# Recognizing a helical patch on TonB

A tyrosine sits on one helix of the target site, alongside a second helix bearing acidic, aliphatic and amide side chains that leads into a short loop. The surface belongs to the energy transducer TonB of *Campylobacter insulaenigrae*, and its partner here is a 67-residue helical minibinder.

Target sequence: NNSTISSTTINNNDFLKEIKLAIDNTLVYPRQAQKMRMSGEVLVEFTWTNQQILKNIKIITPSKYKLLNESALQTIHLASKYFPKYDQTFNIRIPIIYKIN

Starting binder: SLEQFRRRSRSYVGAAETHIEQVDDPRERAEARRLLRRMRRYARGGSARDMNEIIELARRIKRIVNQ

Predicted starting complex, target first:
Amino acid sequence: NNSTISSTTINNNDFLKEIKLAIDNTLVYPRQAQKMRMSGEVLVEFTWTNQQILKNIKIITPSKYKLLNESALQTIHLASKYFPKYDQTFNIRIPIIYKIN
Amino acid sequence: SLEQFRRRSRSYVGAAETHIEQVDDPRERAEARRLLRRMRRYARGGSARDMNEIIELARRIKRIVNQ
Repeated sequence: NNSTISSTTINNNDFLKEIKLAIDNTLVYPRQAQKMRMSGEVLVEFTWTNQQILKNIKIITPSKYKLLNESALQTIHLASKYFPKYDQTFNIRIPIIYKIN
Repeated sequence: SLEQFRRRSRSYVGAAETHIEQVDDPRERAEARRLLRRMRRYARGGSARDMNEIIELARRIKRIVNQ
């Protein structure tokens, strides 16, 4: 039986949607990476605490370009000021995707 | 909710403020700043219509930034 209450998972889904929104809003393709047509994906992990502190930011899977990897980390840092406030601590893995088109 | 509206609005406005600094061409930067001023006006609201206007303005600013 689908426990739709895991629609409460929807609450977790809603949290992740807000995290993704803040990250997507902040993300900018580094100009040199764009000019050189560097693309890829950077899988980043971080903790967002119930005290609204960003901790333990690290790359789990880097792209092949250091410039994209650095951009992904900076993006998480900058976006975190718009992350939602929750009474729980979350450990989050999220891909930062750099696509030309 | 109004709290969600405010947080999302601040995210869009803050991102736009940061992104506009990367625009080198002064005409394009001035256009992006005009769009940002409009976005800030809608950010004072709270309706779904206000949010839709904010989102559209943010898209226009990103097109300028990413060209």

All structures are computed, and every effect comes from comparing modelled interfaces rather than from measurement. Mutations always refer to the binder, whose first and third helices face the target.

## Candidate 1: Tyr12Ser/Asn66Tyr

The pair brings a large predicted loss against the starting design. Binder Tyr12 originally rests on target Asn25, while the backbone of binder Asn66 hydrogen-bonds to target Gln34. The mutant has no reliable placement, so neither change can be singled out.

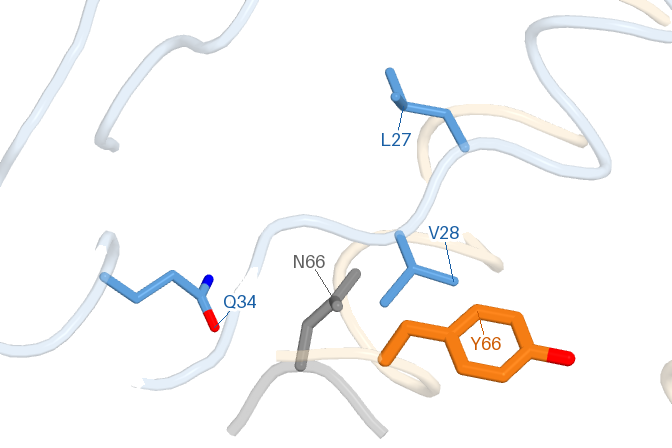
Asn66Tyr near target Leu27, Val28 and Gln34, with the old side chain gray, the new one orange and target residues blue. Here and below, any dashes link polar atoms that lie close in one sampled model; the text follows the consensus of the predictions, so the two can differ.

## Candidate 2: Arg8Tyr/Ser11Ile

A large predicted gain makes this the running best. In the first helix, Tyr8 gives up arginine's salt bridge to target Glu18 and lies against Glu18 and Leu21. Ile11 trades serine's hydrogen bond to target Asn25 for packing among Glu18, Leu21, Ala22, Tyr82 and Pro84. Burying nonpolar surface between the target helices plausibly outweighs the lost polar bonds, though the mutations share the credit.

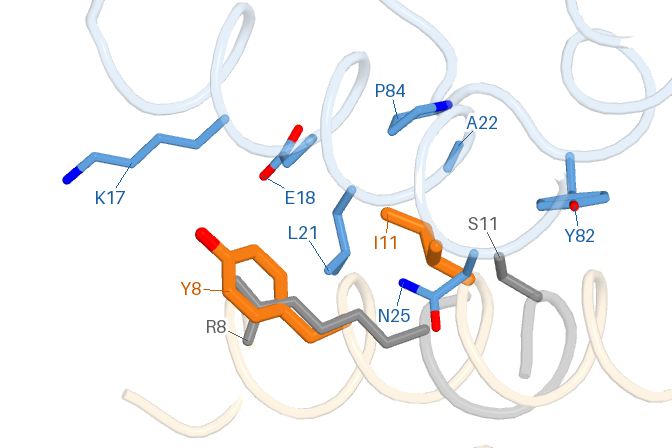
Ser11Ile and Arg8Tyr with target Glu18, Leu21, Ala22 and Tyr82.

## Candidate 3: Tyr12Met/Ala15Gly

Here the predicted loss is large. Met12 keeps tyrosine's contacts with target Leu21 and Asn25, but Gly15 only grazes Asn25 and Tyr82, where alanine fits snugly. Removing that methyl group may loosen both the packing and the binder's helix.

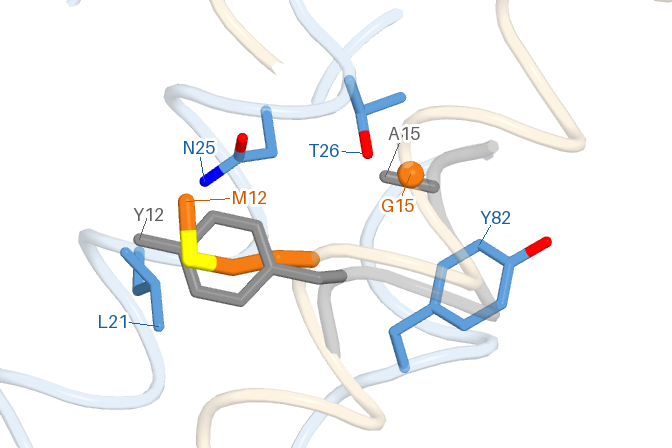
Tyr12Met and Ala15Gly with target Leu21, Asn25, Thr26 and Tyr82.

## Candidate 4: Ile11Val/Lys62Ile

These mutations produce a large predicted loss and no dependable pose. Valine shortens the side chain lodged between the target helices, and isoleucine lacks the amine with which binder Lys62 can bond to the backbone of target Asp24 and Leu27. Either could matter.

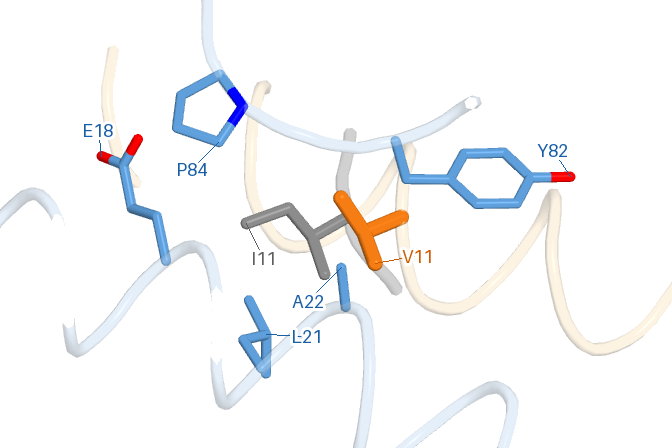
Ile11Val among target Glu18, Leu21, Ala22, Tyr82 and Pro84.

## Candidate 5: Val65Ala/Asn66Glu

The result is a predicted gain, and both mutations are carried forward. At the end of the third helix, Ala65 relinquishes valine's contact with target Val28. Glu66 packs there instead, where asparagine hardly reaches, and its backbone hydrogen-bonds to target Arg31. The helix end may simply sit better against the loop.

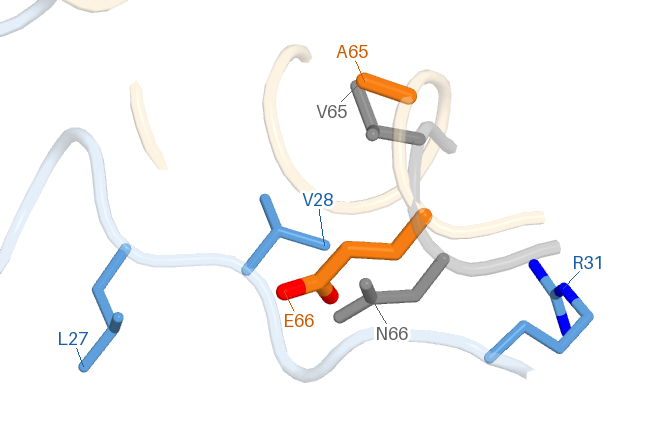
Asn66Glu and Val65Ala beside target Leu27, Val28 and Arg31.

## Candidate 6: Tyr12Leu/His19Asn/Glu56Arg

With a predicted gain, this trio becomes the running best. Leu12 preserves packing on target Leu21 and Asn25. Asn19 keeps histidine's bond to the target Asn25 backbone but leans on Val28 instead of Thr26. Position 56 makes no lasting contact with either side chain.

Elsewhere, binder Thr18 and the Gly14 backbone gain hydrogen bonds to target Tyr82, and binder Ala65 reaches Val28, although Glu66 loses its bond to Arg31. The benefit may come from this reseating as a whole.

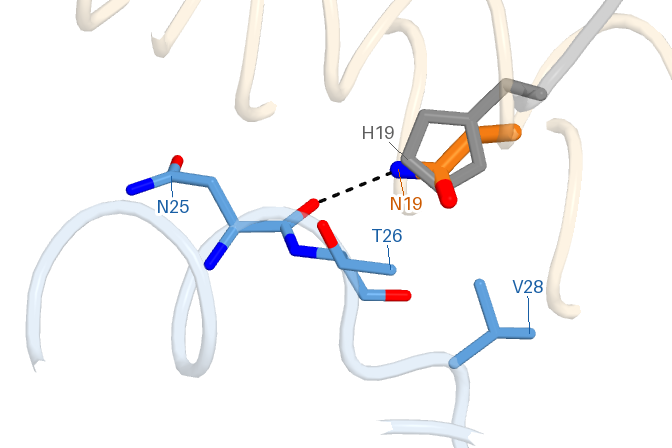
His19Asn beside target Asn25, Thr26 and Val28.

## Candidate 7: Arg7Asn/Ala58Asp/Lys62Asn

A large predicted loss follows, with no trustworthy placement. The changes remove binder Arg7's salt bridges to target Asp14 and Glu18 and shorten Lys62, which bonds to the target Leu27 backbone. Asp58 also adds negative charge near target Asn25. Together they probably suit this acidic helix poorly.

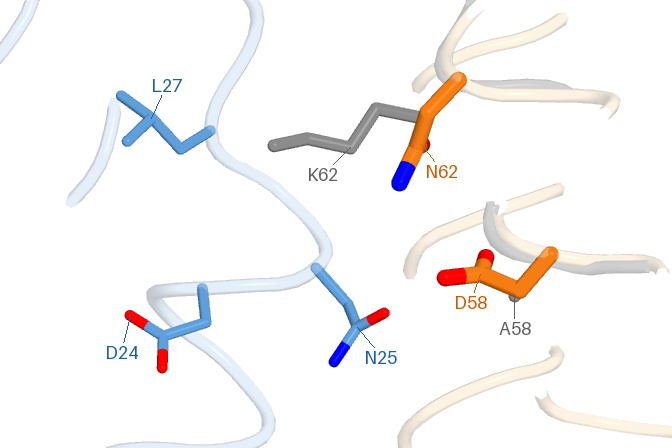
Lys62Asn and Ala58Asp, laid onto the earlier design's pose, near target Asp24, Asn25 and Leu27.

## Candidate 8: Tyr8Gln/Arg10Trp/Leu12His

The prediction is essentially unchanged, and the running best stands. Gln8 retains packing on target Glu18 and Leu21 and adds a hydrogen bond to Glu18. Trp10 settles on target Tyr82, which arginine only brushes, while His12 keeps Leu21 but loses Asn25. Binder Ile11 and Gly14 lose their Tyr82 contacts, so additions and subtractions may cancel.

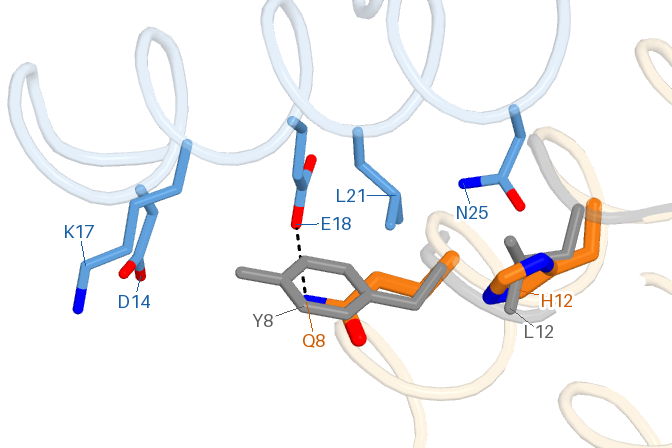
Tyr8Gln and Leu12His with target Glu18, Leu21 and Asn25.

## Candidate 9: Arg7Lys/Tyr8Phe/Ile64Val

This combination gives a large predicted loss. Lys7 keeps the salt bridge to target Glu18 but not the one to Asp14, perhaps because an amine spans two carboxylates less readily than a guanidinium. Phe8 packs as tyrosine does, and position 64 stays clear of the target. Binder Ala65 and Glu66 also lose packing on the loop, yet the contacts only partly explain so large an effect.

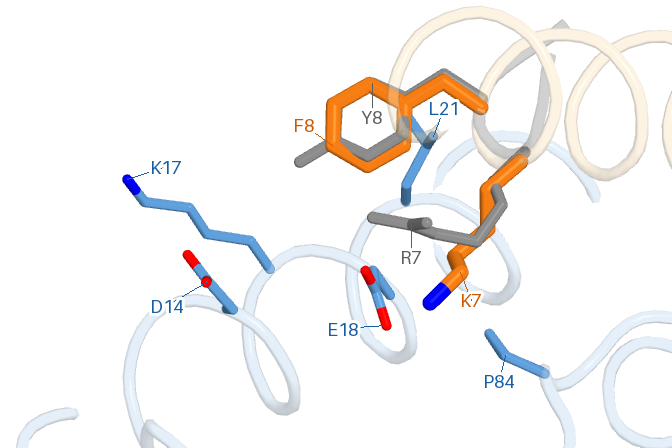
Tyr8Phe and Arg7Lys with target Asp14, Glu18, Leu21 and Pro84.

## Candidate 10: Tyr8Arg/Ile11Ser

Restoring these starting residues causes a large predicted loss and leaves the pose uncertain. Serine cannot fill isoleucine's space beside target Leu21, Ala22 and Tyr82, and arginine replaces the ring lying over Glu18 and Leu21. The result reinforces the value of the pair.

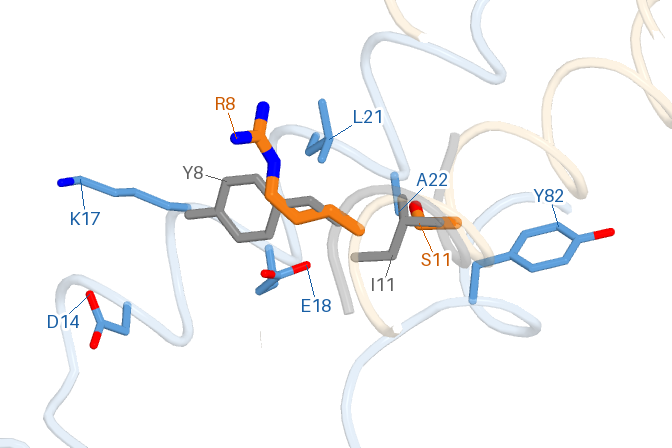
Ile11Ser and Tyr8Arg with target Glu18, Leu21, Ala22 and Tyr82.

## Candidate 11: Tyr8Arg/Glu66Asn

The outcome is a predicted loss. Arg8 keeps tyrosine's packing partners and forms salt bridges with target Asp14 and Glu18. Asn66 shifts to target Leu27 and Gln34, abandoning glutamate's packing on Val28 and Tyr29 and its bond to the Tyr29 backbone. The setback is milder than in candidate 10, which suggests that Ile11 matters, although position 66 also differs.

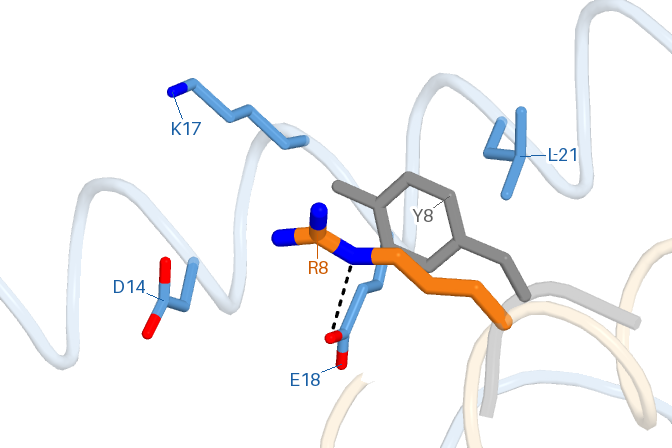
Tyr8Arg beside target Asp14, Lys17, Glu18 and Leu21.

## Candidate 12: Arg7Asp/Asn19Ser/Glu66Pro

The model returns a large predicted loss and no convincing pose. Asp7 puts negative charge where arginine pairs with target Asp14 and Glu18. Ser19 may be too short to reach the target Asn25 backbone, and Pro66 may distort the helix end that meets Val28 and Tyr29.

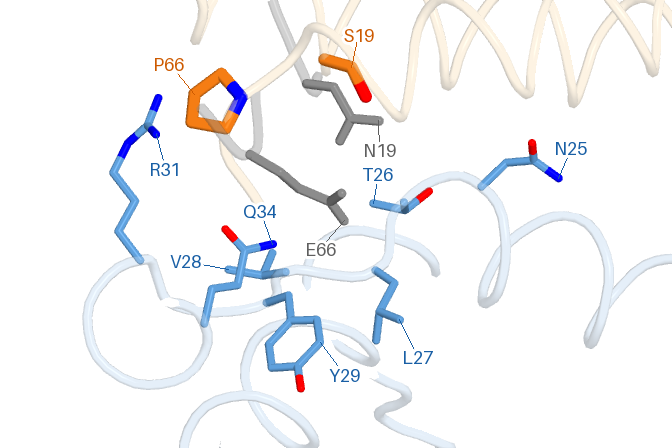
Glu66Pro and Asn19Ser along target Asn25, Val28, Tyr29 and Arg31.

## Candidate 13: Ile11Leu/Asn19His

Again the predicted loss is large, with no settled pose. Leucine matches isoleucine in size but branches farther from the backbone, which may fit poorly between target Leu21, Ala22 and Tyr82. His19 bonds to the target Asn25 backbone in earlier designs, so suspicion leans toward position 11, without proof.

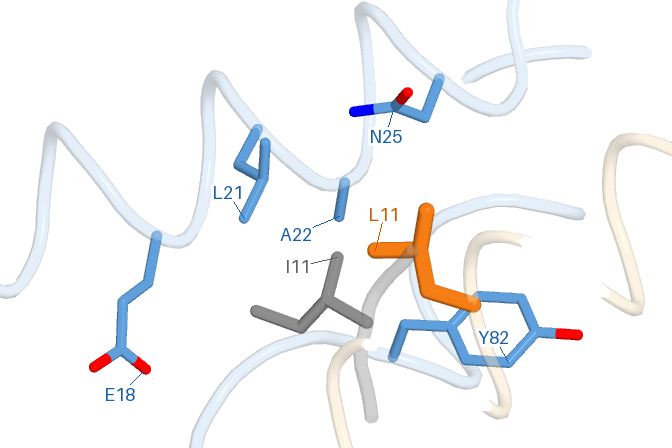
Ile11Leu among target Glu18, Leu21, Ala22 and Tyr82.

## Candidate 14: Ile11Thr/Leu12Ile/Ala15Val

These changes incur a large predicted loss, and placement becomes unreliable. Threonine brings a hydroxyl into the largely nonpolar space beside target Ala22 and Tyr82. Ile12 and Val15 add branching close to the backbone where leucine and alanine meet target Asn25, possibly crowding it or weakening the binder's helix.

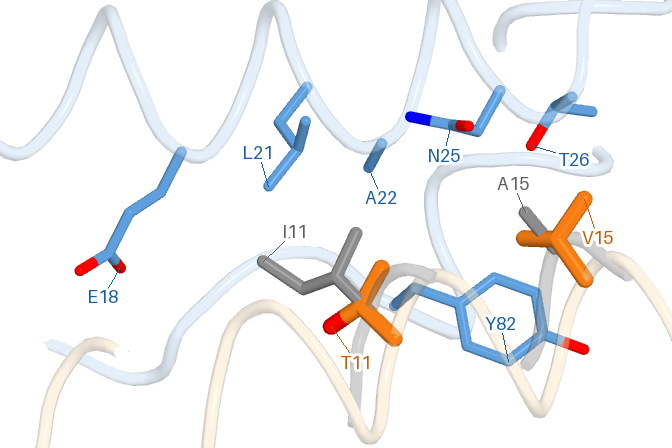
Ile11Thr and Ala15Val with target Leu21, Ala22, Asn25 and Tyr82.

## Candidate 15: Ala65Ser/Glu66Asp

A large predicted loss accompanies this pair. Ser65 leaves target Val28, and Asp66 merely skims Gln34 in place of glutamate's hold on Val28 and Tyr29. Since the charge is conserved, reach seems more important than charge alone at position 66.

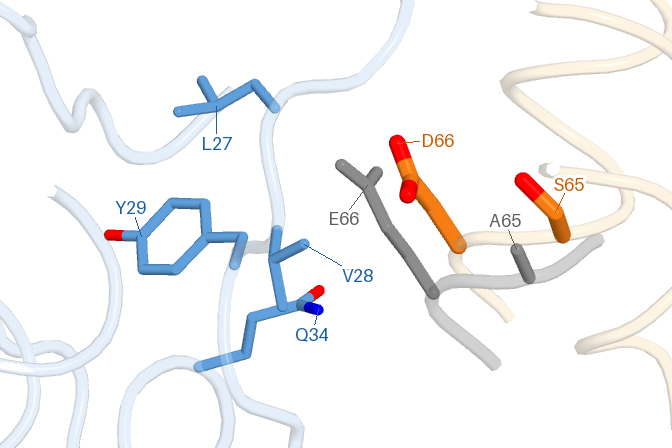
Glu66Asp and Ala65Ser near target Val28, Tyr29 and Gln34.

## Candidate 16: Ala65Gly/Gln67Met

The predicted effect is a large loss. Gly65 no longer contacts target Val28, and terminal Met67 lacks the backbone hydrogen bond that Gln67 makes to target Arg31. Binder Glu66 also lets go of Tyr29, as though a more flexible helix end slips off the loop.

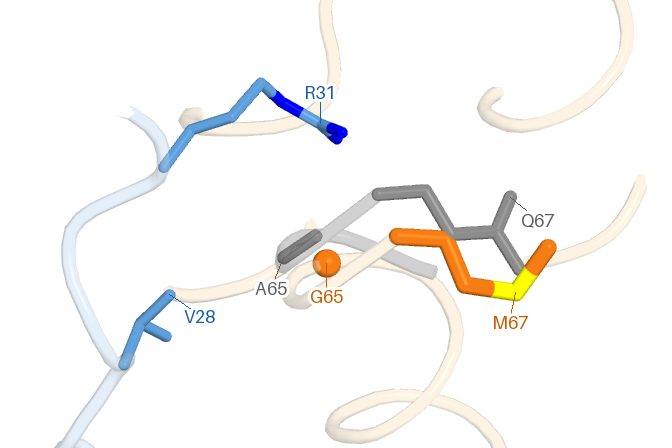
Ala65Gly and Gln67Met beside target Val28 and Arg31.

## Candidate 17: Arg10Leu/Thr18Asp/Glu66Trp

This set yields a large predicted loss. Leu10 gives up arginine's marginal contacts. Binder Asp18 still bonds to target Tyr82 and gains a salt bridge to Lys81, but lacks threonine's packing on Leu78. Trp66 touches target Tyr29 without glutamate's hydrogen bond or Val28 contact, and binder Lys62 and Ala65 detach from the loop. The new ion pair apparently cannot compensate.

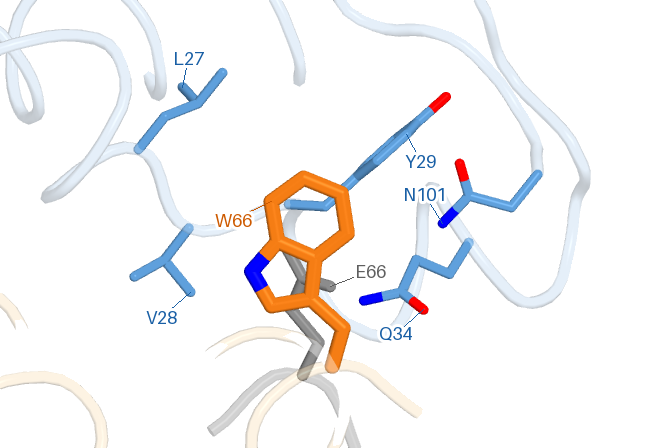
Glu66Trp near target Leu27, Val28, Tyr29 and Gln34.

## What the target favors

The best design overall is candidate 6, carrying Arg8Tyr/Ser11Ile/Tyr12Leu/His19Asn/Glu56Arg/Val65Ala/Asn66Glu. It has a confidently modelled interface and a large predicted gain over the start.

Final binder: SLEQFRRYSRILVGAAETNIEQVDDPRERAEARRLLRRMRRYARGGSARDMNEIIRLARRIKRIAEQ

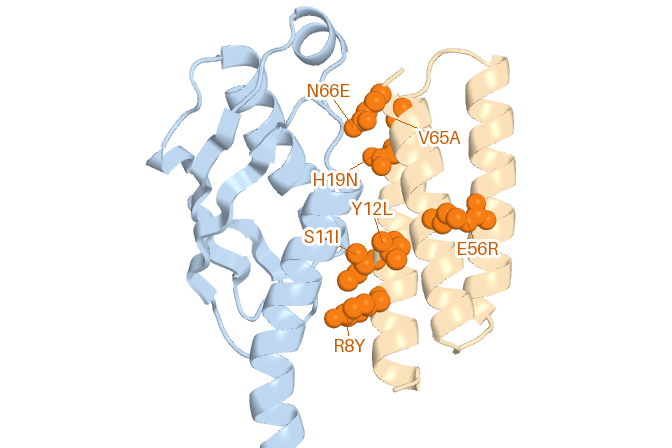
The final complex, with the target pale blue, the binder pale orange and side chains that differ from the start as orange spheres.

Because every candidate combines mutations, preferences at single positions remain inferences. The predictions favor a nonpolar center, with binder Ile11 between target Leu21, Ala22 and Tyr82, flanked by Tyr8, Leu12 and a small Ala15. Positions 8 and 12 appear to tolerate some variety, provided they still cover target Leu21.

Around this center, they favor binder Arg7 bridging target Asp14 and Glu18, Thr18 and the Gly14 backbone bonding to target Tyr82, and Asn19 reaching the target Asn25 backbone. On the target's Leu27–Arg31 stretch, they favor a long donor at binder position 62, alanine at 65, glutamate at 66 and a backbone bond from Gln67.

The predictions argue against smaller, polar or differently branched residues at binder position 11, replacing Arg7, glycine at 15 or 65, and changes that pull the third helix off the target loop, even when a salt bridge appears elsewhere.